The target is the ribosomal silencing factor RsfS from Candidatus Cloacimonadota.

Target sequence: MEPKLEEKVASIINWMKEKKAENIVSINVAGKSDYTDYLIICSGSGELHNRAIADNIKDKAEEHDFGKYAVEGYDNGVWILMDFIDIIVHIFTEEKRKYYEIEDIWNINSKRFSEKKEENGQR

Starting minibinder: QSEEEEDFGISYKFYKRQISIMIDLIENILENSPNLSEDELEDKIKKIIRFAKDLIEMFISALKKALQ

In silico complex, binder last:
Amino acid sequence: MEPKLEEKVASIINWMKEKKAENIVSINVAGKSDYTDYLIICSGSGELHNRAIADNIKDKAEEHDFGKYAVEGYDNGVWILMDFIDIIVHIFTEEKRKYYEIEDIWNINSKRFSEKKEENGQR
Amino acid sequence: QSEEEEDFGISYKFYKRQISIMIDLIENILENSPNLSEDELEDKIKKIIRFAKDLIEMFISALKKALQ
Repeated sequence: MEPKLEEKVASIINWMKEKKAENIVSINVAGKSDYTDYLIICSGSGELHNRAIADNIKDKAEEHDFGKYAVEGYDNGVWILMDFIDIIVHIFTEEKRKYYEIEDIWNINSKRFSEKKEENGQR
Repeated sequence: QSEEEEDFGISYKFYKRQISIMIDLIENILENSPNLSEDELEDKIKKIIRFAKDLIEMFISALKKALQ
């Protein structure tokens, strides 16, 4: 049974977390674009880390019957794009992510799913 | 059709979708953010140009690779 859109979004976020992706953000663009419904953005520490994140998403999406998808930028590793039709995944190195500030560019309906920042103080 | 022509077509369709999405989001910003100051709009435009330039460069690179 093919999962619903919200279940697919949650799954991709969890698979990013499994590979310790950072700064995970989803952006709901339904009604803003005719071509997709969600952007999901994360960061790895470098090209190899980004490829490992992409590999996990690819393998898990195939196991869970997400349907056809396409990938560009895998060899590049600095910016990997995965197109699941109703969901577009962006995997950037931390340096490239800072350069664009992509969640600030679009500034719509974003939700952050990265680990919480903790001050090493008692409260 | 050769494998190179099929790969070219696949990369072309992929990046055409990404550029189309980008255009939709830019249009949304322009239509729904009329209250941006000149400085805020300029800052946003600069970031959009950086993003668009690198997306187009990835597109060109993928097309060149497909033609080899």

All structures and binding effects here are model predictions, so experiments might show something different.

## Variant 1

p.Phe14Leu/p.Leu25Phe/p.Ile29Leu is worth a look, because it is predicted to impair binding severely. On the binder's first helix, Phe14 covers target Ala70, Val71, Glu72, Leu81 and Asp83, and the smaller leucine loses Val71. Phe25 reaches more of the target but may crowd it, while Leu29 leaves target Trp106. Binder Gln18 also loses its hydrogen bond to target Asp83. The starting design remains the parent sequence.

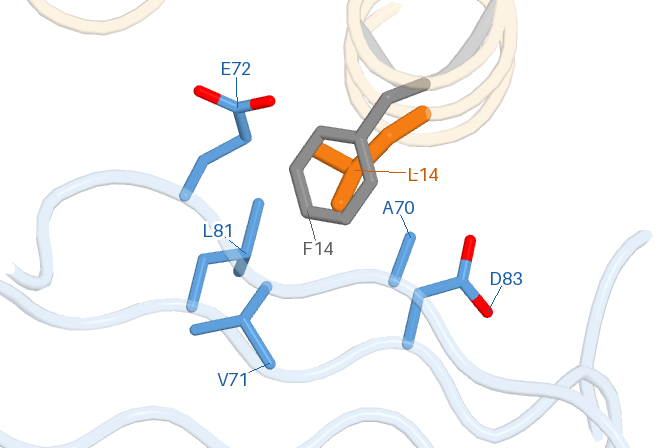
p.Phe14Leu near target Ala70, Val71, Glu72, Leu81 and Asp83, with the old side chain gray, the new one orange and target residues blue. Here and below, any dashes link polar atoms that lie close in one sampled model; the text follows the consensus of the predictions, so the two can differ.

## Variant 2

When it comes to p.Glu40Asp/p.Asp43His/p.Arg50Ile, predicted binding stays about where it was. All sit on the second helix, where position 40 has no steady contact either way. Ile50 gives up arginine's hydrogen bond to the target's Tyr99 backbone but still touches Tyr100. His43 gains a hydrogen bond to target Glu101, perhaps compensating. The parent sequence stays.

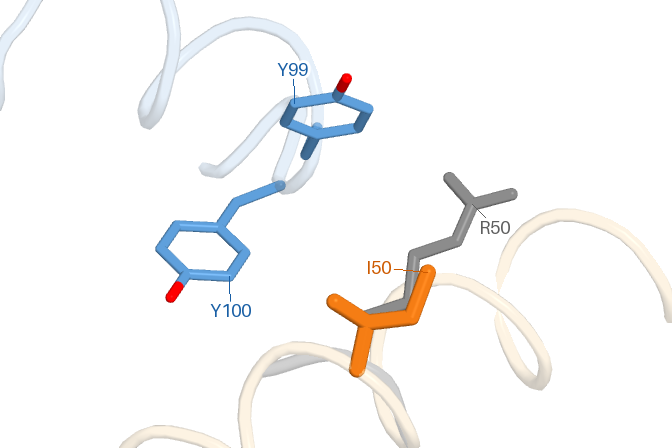
p.Arg50Ile beside target Tyr99 and Tyr100.

## Variant 3

Next is p.Tyr15His/p.Lys44Gly, and the predicted verdict is a much weaker binder. Tyr15 lies against target Glu72, and Lys44 hydrogen-bonds to the backbone of target Asp104 and Ile105. Neither replacement keeps a steady contact, and glycine may also destabilize the second helix. Both are dropped.

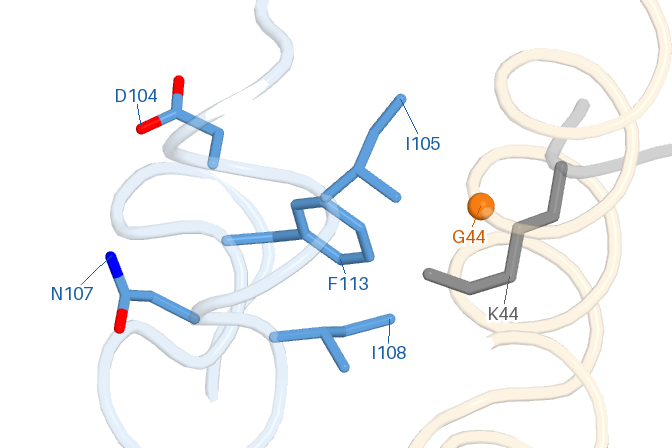
p.Lys44Gly with target Asp104, Ile105, Asn107, Ile108 and Phe113.

## Variant 4

After p.Ser20Asp/p.Leu55Phe, the binder is expected to bind far more loosely. Asp20 keeps serine's contact with target Tyr35 but puts negative charge near an acidic loop. Phe55 keeps target Trp79 and adds Leu81, yet binder Met22 and Ile29 lose target Trp106, so the ring may be shifting the helices. Neither mutation is kept.

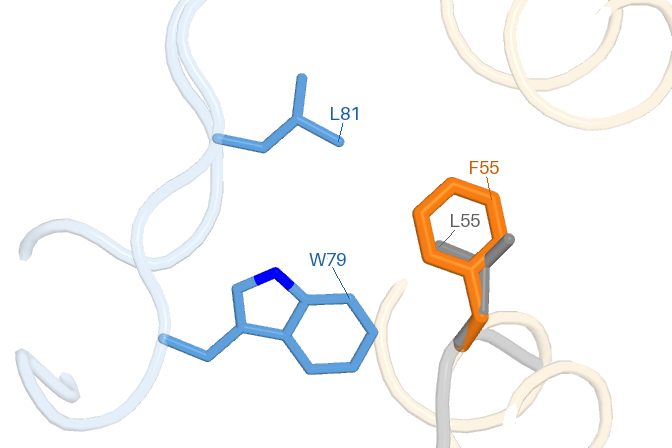
p.Leu55Phe beside target Trp79 and Leu81.

## Variant 5

p.Ser20Asn/p.Leu25Ala/p.Phe51Thr deserves a look, as it improves predicted binding. Asn20 still touches target Tyr35. Ala25 retains target Trp106 while losing Val29, and Thr51 retains Trp79 and Tyr100 while losing Ile102 and Trp106.

The lost contacts don't explain a gain. Possibly smaller side chains let the helices settle around Trp106, though no mutation can be credited alone. This becomes the parent sequence.

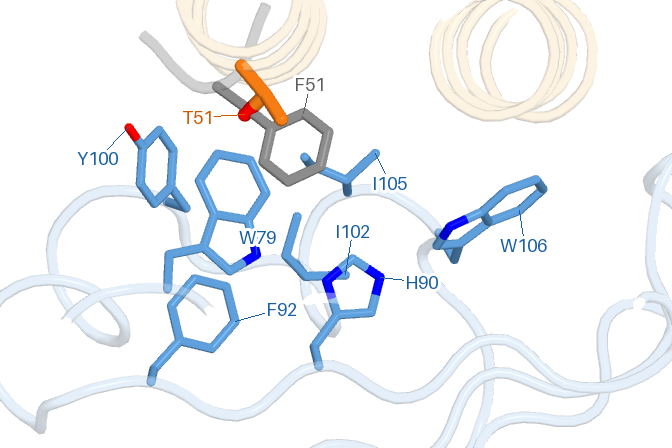
p.Phe51Thr among target Trp79, His90, Phe92, Tyr100, Ile102, Ile105 and Trp106.

## Variant 6

With p.Ser11Lys/p.Asn28Tyr, modelled binding gets better. Ser11 only grazes target Glu72 in the parent sequence, whereas lysine forms a salt bridge with it. Further along the first helix, Asn28 touches just target Lys32, while tyrosine also covers the hydrophobic Trp106 and Ile108. Either the charge pairing or the added burial could help. Both mutations join the parent sequence.

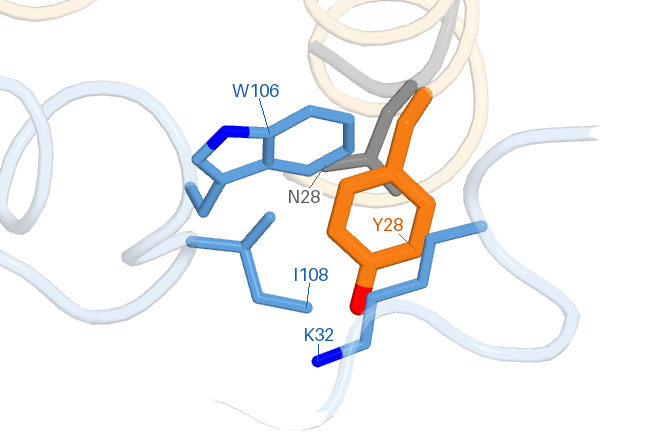
p.Asn28Tyr with target Lys32, Trp106 and Ile108.

## Variant 7

For p.Pro34Gly/p.Glu40Asp/p.Arg50Ile, the computed verdict is an equivalent binder. Position 34, in the binder's connecting loop, has no steady contact before or after. The shorter Asp40 loses the hydrogen bond that Glu40 now makes to target Ser110. Ile50 trades the bond to target Tyr99's backbone for packing against both Tyr99 and Tyr100. Neither bond looks essential, and the parent sequence is unchanged.

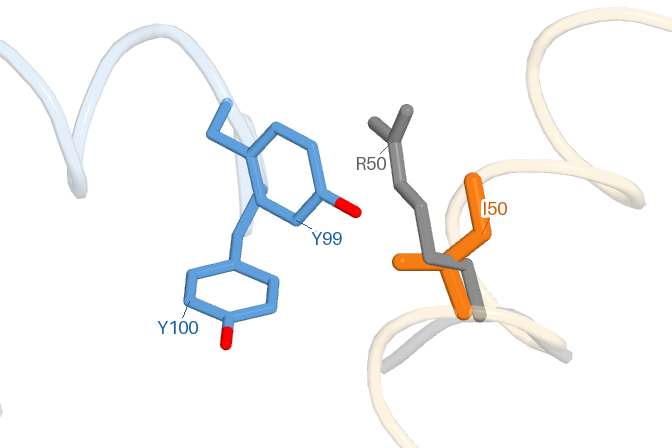
p.Arg50Ile next to target Tyr99 and Tyr100.

## Variant 8

After p.Asp43His/p.Ile48Val, the binder likely binds as before. Asp43 has no steady partner, and histidine only brushes target Glu101 this time. Valine is a methylene smaller than isoleucine but preserves the hydrophobic contact with target Ile105, which probably explains the tolerance. Neither is carried forward.

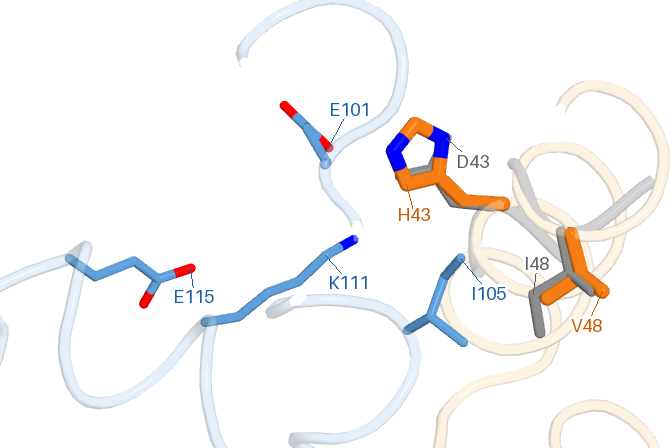
p.Asp43His and p.Ile48Val with target Glu101, Ile105, Lys111 and Glu115.

## Variant 9

p.Phe14Leu/p.Asn32Gln/p.Leu55Ile is worth examining, because it is predicted to impair binding. Leu14 keeps phenylalanine's partners, Ile55 still meets target Trp79, and Gln32 makes firmer contact with target Ile108. However, binder Arg17 loses its hydrogen bonds to the backbone of target Tyr35 and Ile85, and binder Ile21 loses Tyr35. The first helix may be sitting less well without its aromatic ring. The parent sequence stays.

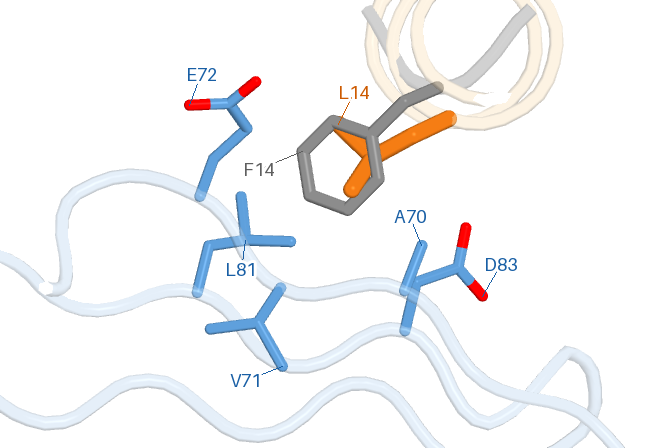
p.Phe14Leu against target Ala70, Val71, Glu72, Leu81 and Asp83.

## Variant 10

As for p.Asp24Glu/p.Ser33Glu/p.Arg50Glu, predicted binding gets much worse. Glu24 keeps aspartate's hydrogen bonds to target Ser33 and the Asp34 backbone, along with the like charge near Asp34. Glu33 loses a faint contact with target Ile108, and Glu50 only skims target Tyr99 and Tyr100. Binder Lys44 also loses its salt bridge to target Asp104.

Since isoleucine is tolerated at 50, added negative charge facing an acidic target is a likelier cause than the missing arginine. All are discarded.

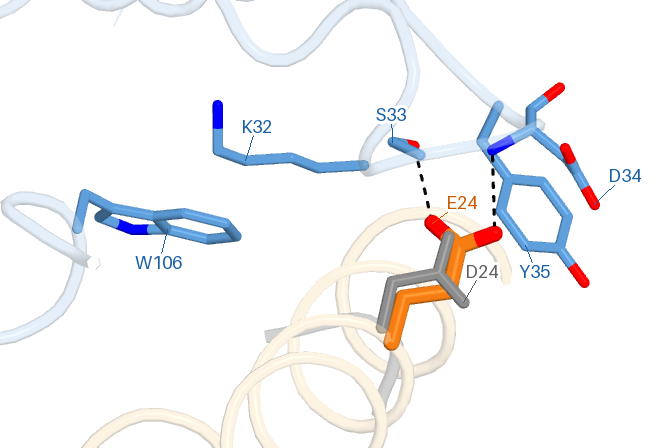
p.Asp24Glu with target Lys32, Ser33, Asp34, Tyr35 and Trp106.

## Variant 11

On p.Met22Phe/p.Ala25Met, the predicted verdict is a badly impaired binder. Phe22 abandons methionine's contact with target Ile105 and hardly reaches Trp79. Met25 touches target Trp106 as alanine does, but binder Tyr28 loses that residue. Together with variants 1 and 5, this suggests little room at position 25, although it never changes alone. The parent sequence is retained.

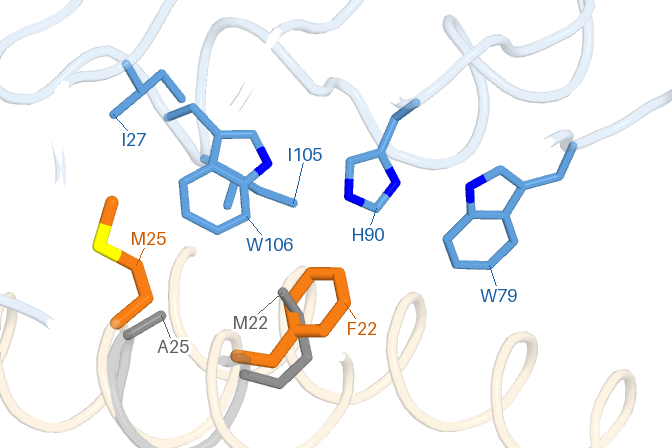
p.Ala25Met and p.Met22Phe with target Ile27, Trp79, His90, Ile105 and Trp106.

## Variant 12

After p.Gln18Asp/p.Asp54Glu, the binder likely binds much more loosely. Gln18 hydrogen-bonds to target Asp83, whereas aspartate sets a like charge beside it, which should repel. Nearby, binder Phe14 loses target Glu72 and Leu81. On the second helix, the longer Glu54 reaches target Trp79 but forfeits the hydrogen bond to Tyr100. Neither is kept.

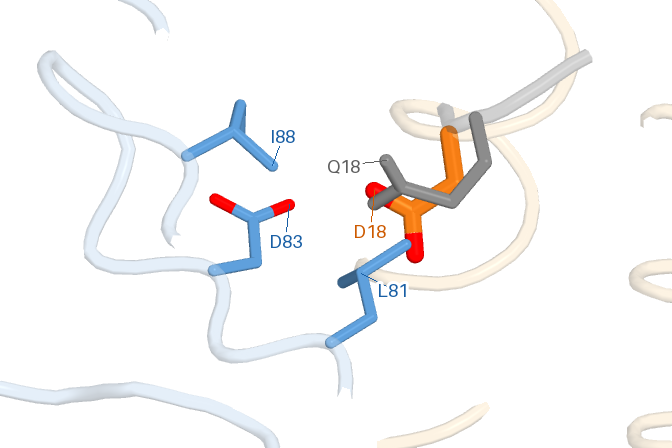
p.Gln18Asp near target Leu81, Asp83 and Ile88.

## Variant 13

p.Gln18Met/p.Asn20Tyr/p.Leu36Met merits a look, since it sharply impairs modelled binding. Met18 touches target Asp83 and Ile88 but cannot supply glutamine's hydrogen bond, possibly leaving that carboxylate covered without a partner. Tyr20 finds nothing beyond target Tyr35, which asparagine already touches. In the binder's loop, Met36 turns glancing contacts with target Ile108, Asn109 and Ser110 into packing against Ile108. The parent sequence stays.

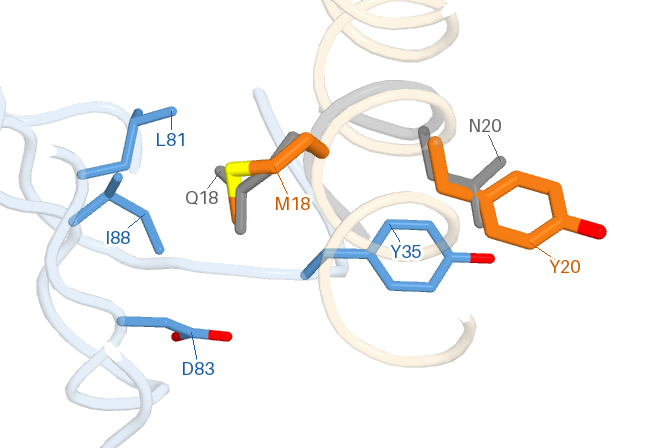
p.Gln18Met and p.Asn20Tyr with target Tyr35, Leu81, Asp83 and Ile88.

## Variant 14

When it comes to p.Tyr28His/p.Ala62Arg, predicted binding gets worse. His28 keeps target Lys32, Trp106 and Ile108 and adds a hydrogen bond to the Trp106 backbone. Arg62 forms a salt bridge with target Glu72, which alanine scarcely reaches. Binder Lys44 does lose its bond to the target's Asn107 backbone, but the contacts don't clearly explain the decline. Histidine may simply be too polar for this patch. Both are dropped.

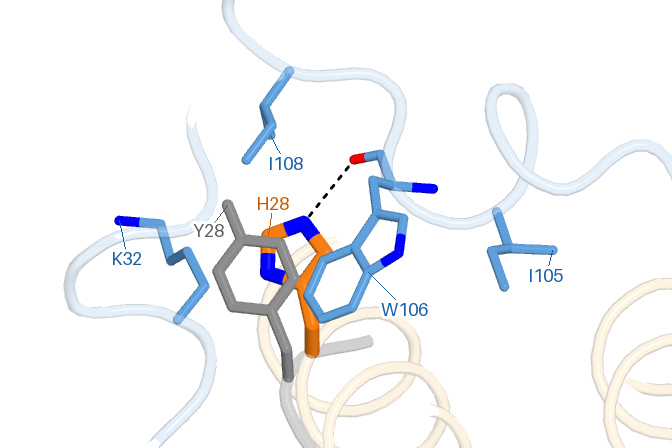
p.Tyr28His with target Lys32, Ile105, Trp106 and Ile108.

## Variant 15

For p.Ile21Phe/p.Glu40Asn/p.Asp54Gln, the computed verdict is an impaired binder. Ile21 nestles among target Tyr35, Thr36, Ile88 and Trp106. Phenylalanine loses Ile88 and spreads toward Val29, Ser33 and Leu39, perhaps a poorer fit. Asn40 loses the bond to target Ser110, which already appears dispensable. Gln54 keeps the hydrogen bond to target Tyr100 and adds Trp79, while binder Thr51 loses Tyr100. The parent sequence is unchanged.

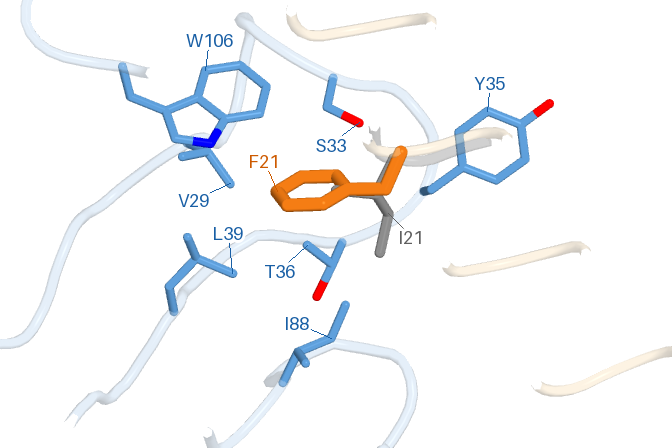
p.Ile21Phe among target Val29, Ser33, Tyr35, Thr36, Leu39, Ile88 and Trp106.

## Variant 16

After p.Tyr15Arg/p.Asn32Leu/p.Asp54Trp, the binder is expected to bind far more weakly. Arg15 swaps tyrosine's hydrogen bond to target Glu72 for a salt bridge, but binder Lys11 loses its own, and binder Phe14 slides off target Glu72 and Leu81. Leu32 gains packing against target Ile108. Trp54 touches target Trp79 and Tyr100 without aspartate's hydrogen bond. Every replacement tried at 54 is larger and reaches Trp79, so crowding is plausible. None of these mutations is kept.

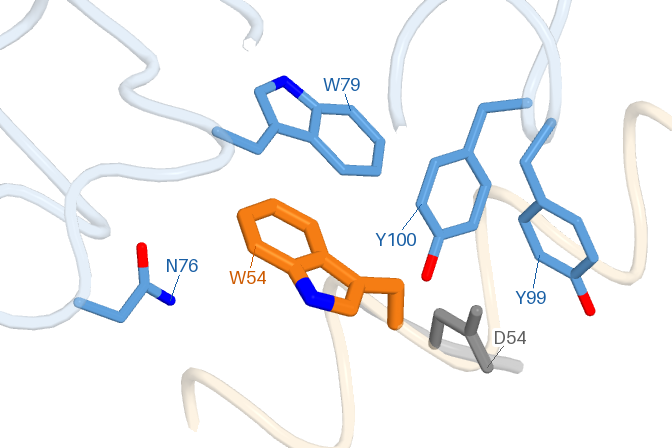
p.Asp54Trp with target Asn76, Trp79, Tyr99 and Tyr100.

## Variant 17

p.Tyr28Phe/p.Glu40Asp is worth a look, because it leaves predicted binding about the same. Phe28 covers target Lys32, Trp106 and Ile108 just as tyrosine does, suggesting that the ring matters and the hydroxyl does not. Asp40 again loses target Ser110 at no evident cost. The parent sequence stays.

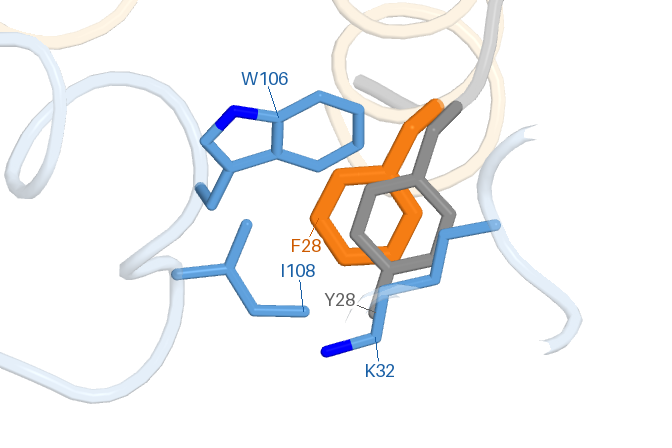
p.Tyr28Phe with target Lys32, Trp106 and Ile108.

## The resulting design

The best design is variant 6, carrying p.Ser11Lys/p.Ser20Asn/p.Leu25Ala/p.Asn28Tyr/p.Phe51Thr. It is predicted to bind better than the start, with a confidently modelled interface.

Final sequence: QSEEEEDFGIKYKFYKRQINIMIDAIEYILENSPNLSEDELEDKIKKIIRTAKDLIEMFISALKKALQ

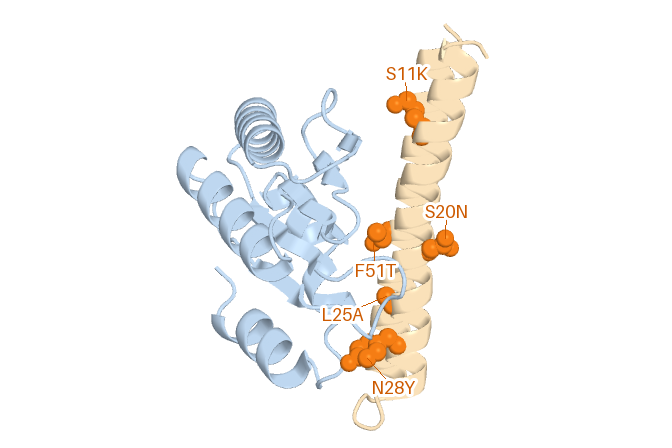
The final complex, with the target pale blue, the binder pale orange and side chains that differ from the start as orange spheres.

## What this target wants

Since mutations always come in groups, preferences at single positions are inferences. On the binder's first helix, the predictions favor Phe14 over the target strands, Lys11 and Tyr15 at target Glu72, and Arg17 and Gln18 as polar partners for target Asp83. Ile21 and Asp24 hold the target loop around Tyr35. Near target Trp106, they favor a small residue at 25 and tyrosine or phenylalanine at 28.

On the second helix, they favor Lys44 and Lys47 facing target Asp104, with Lys47 also reaching Glu101, and isoleucine or valine at 48 against target Ile105. Compact Thr51 and Asp54 suit target Tyr100, while Leu55 and Met58 cover Trp79. Binder positions 34, 40, 43 and 50 tolerate some change.

The predictions argue against new acidic residues near the target's carboxylates, losing the Gln18 hydrogen bond, and extra bulk at 21, 22, 25, 54 or 55. Preserving the fit of both helices appears to matter more than adding contacts.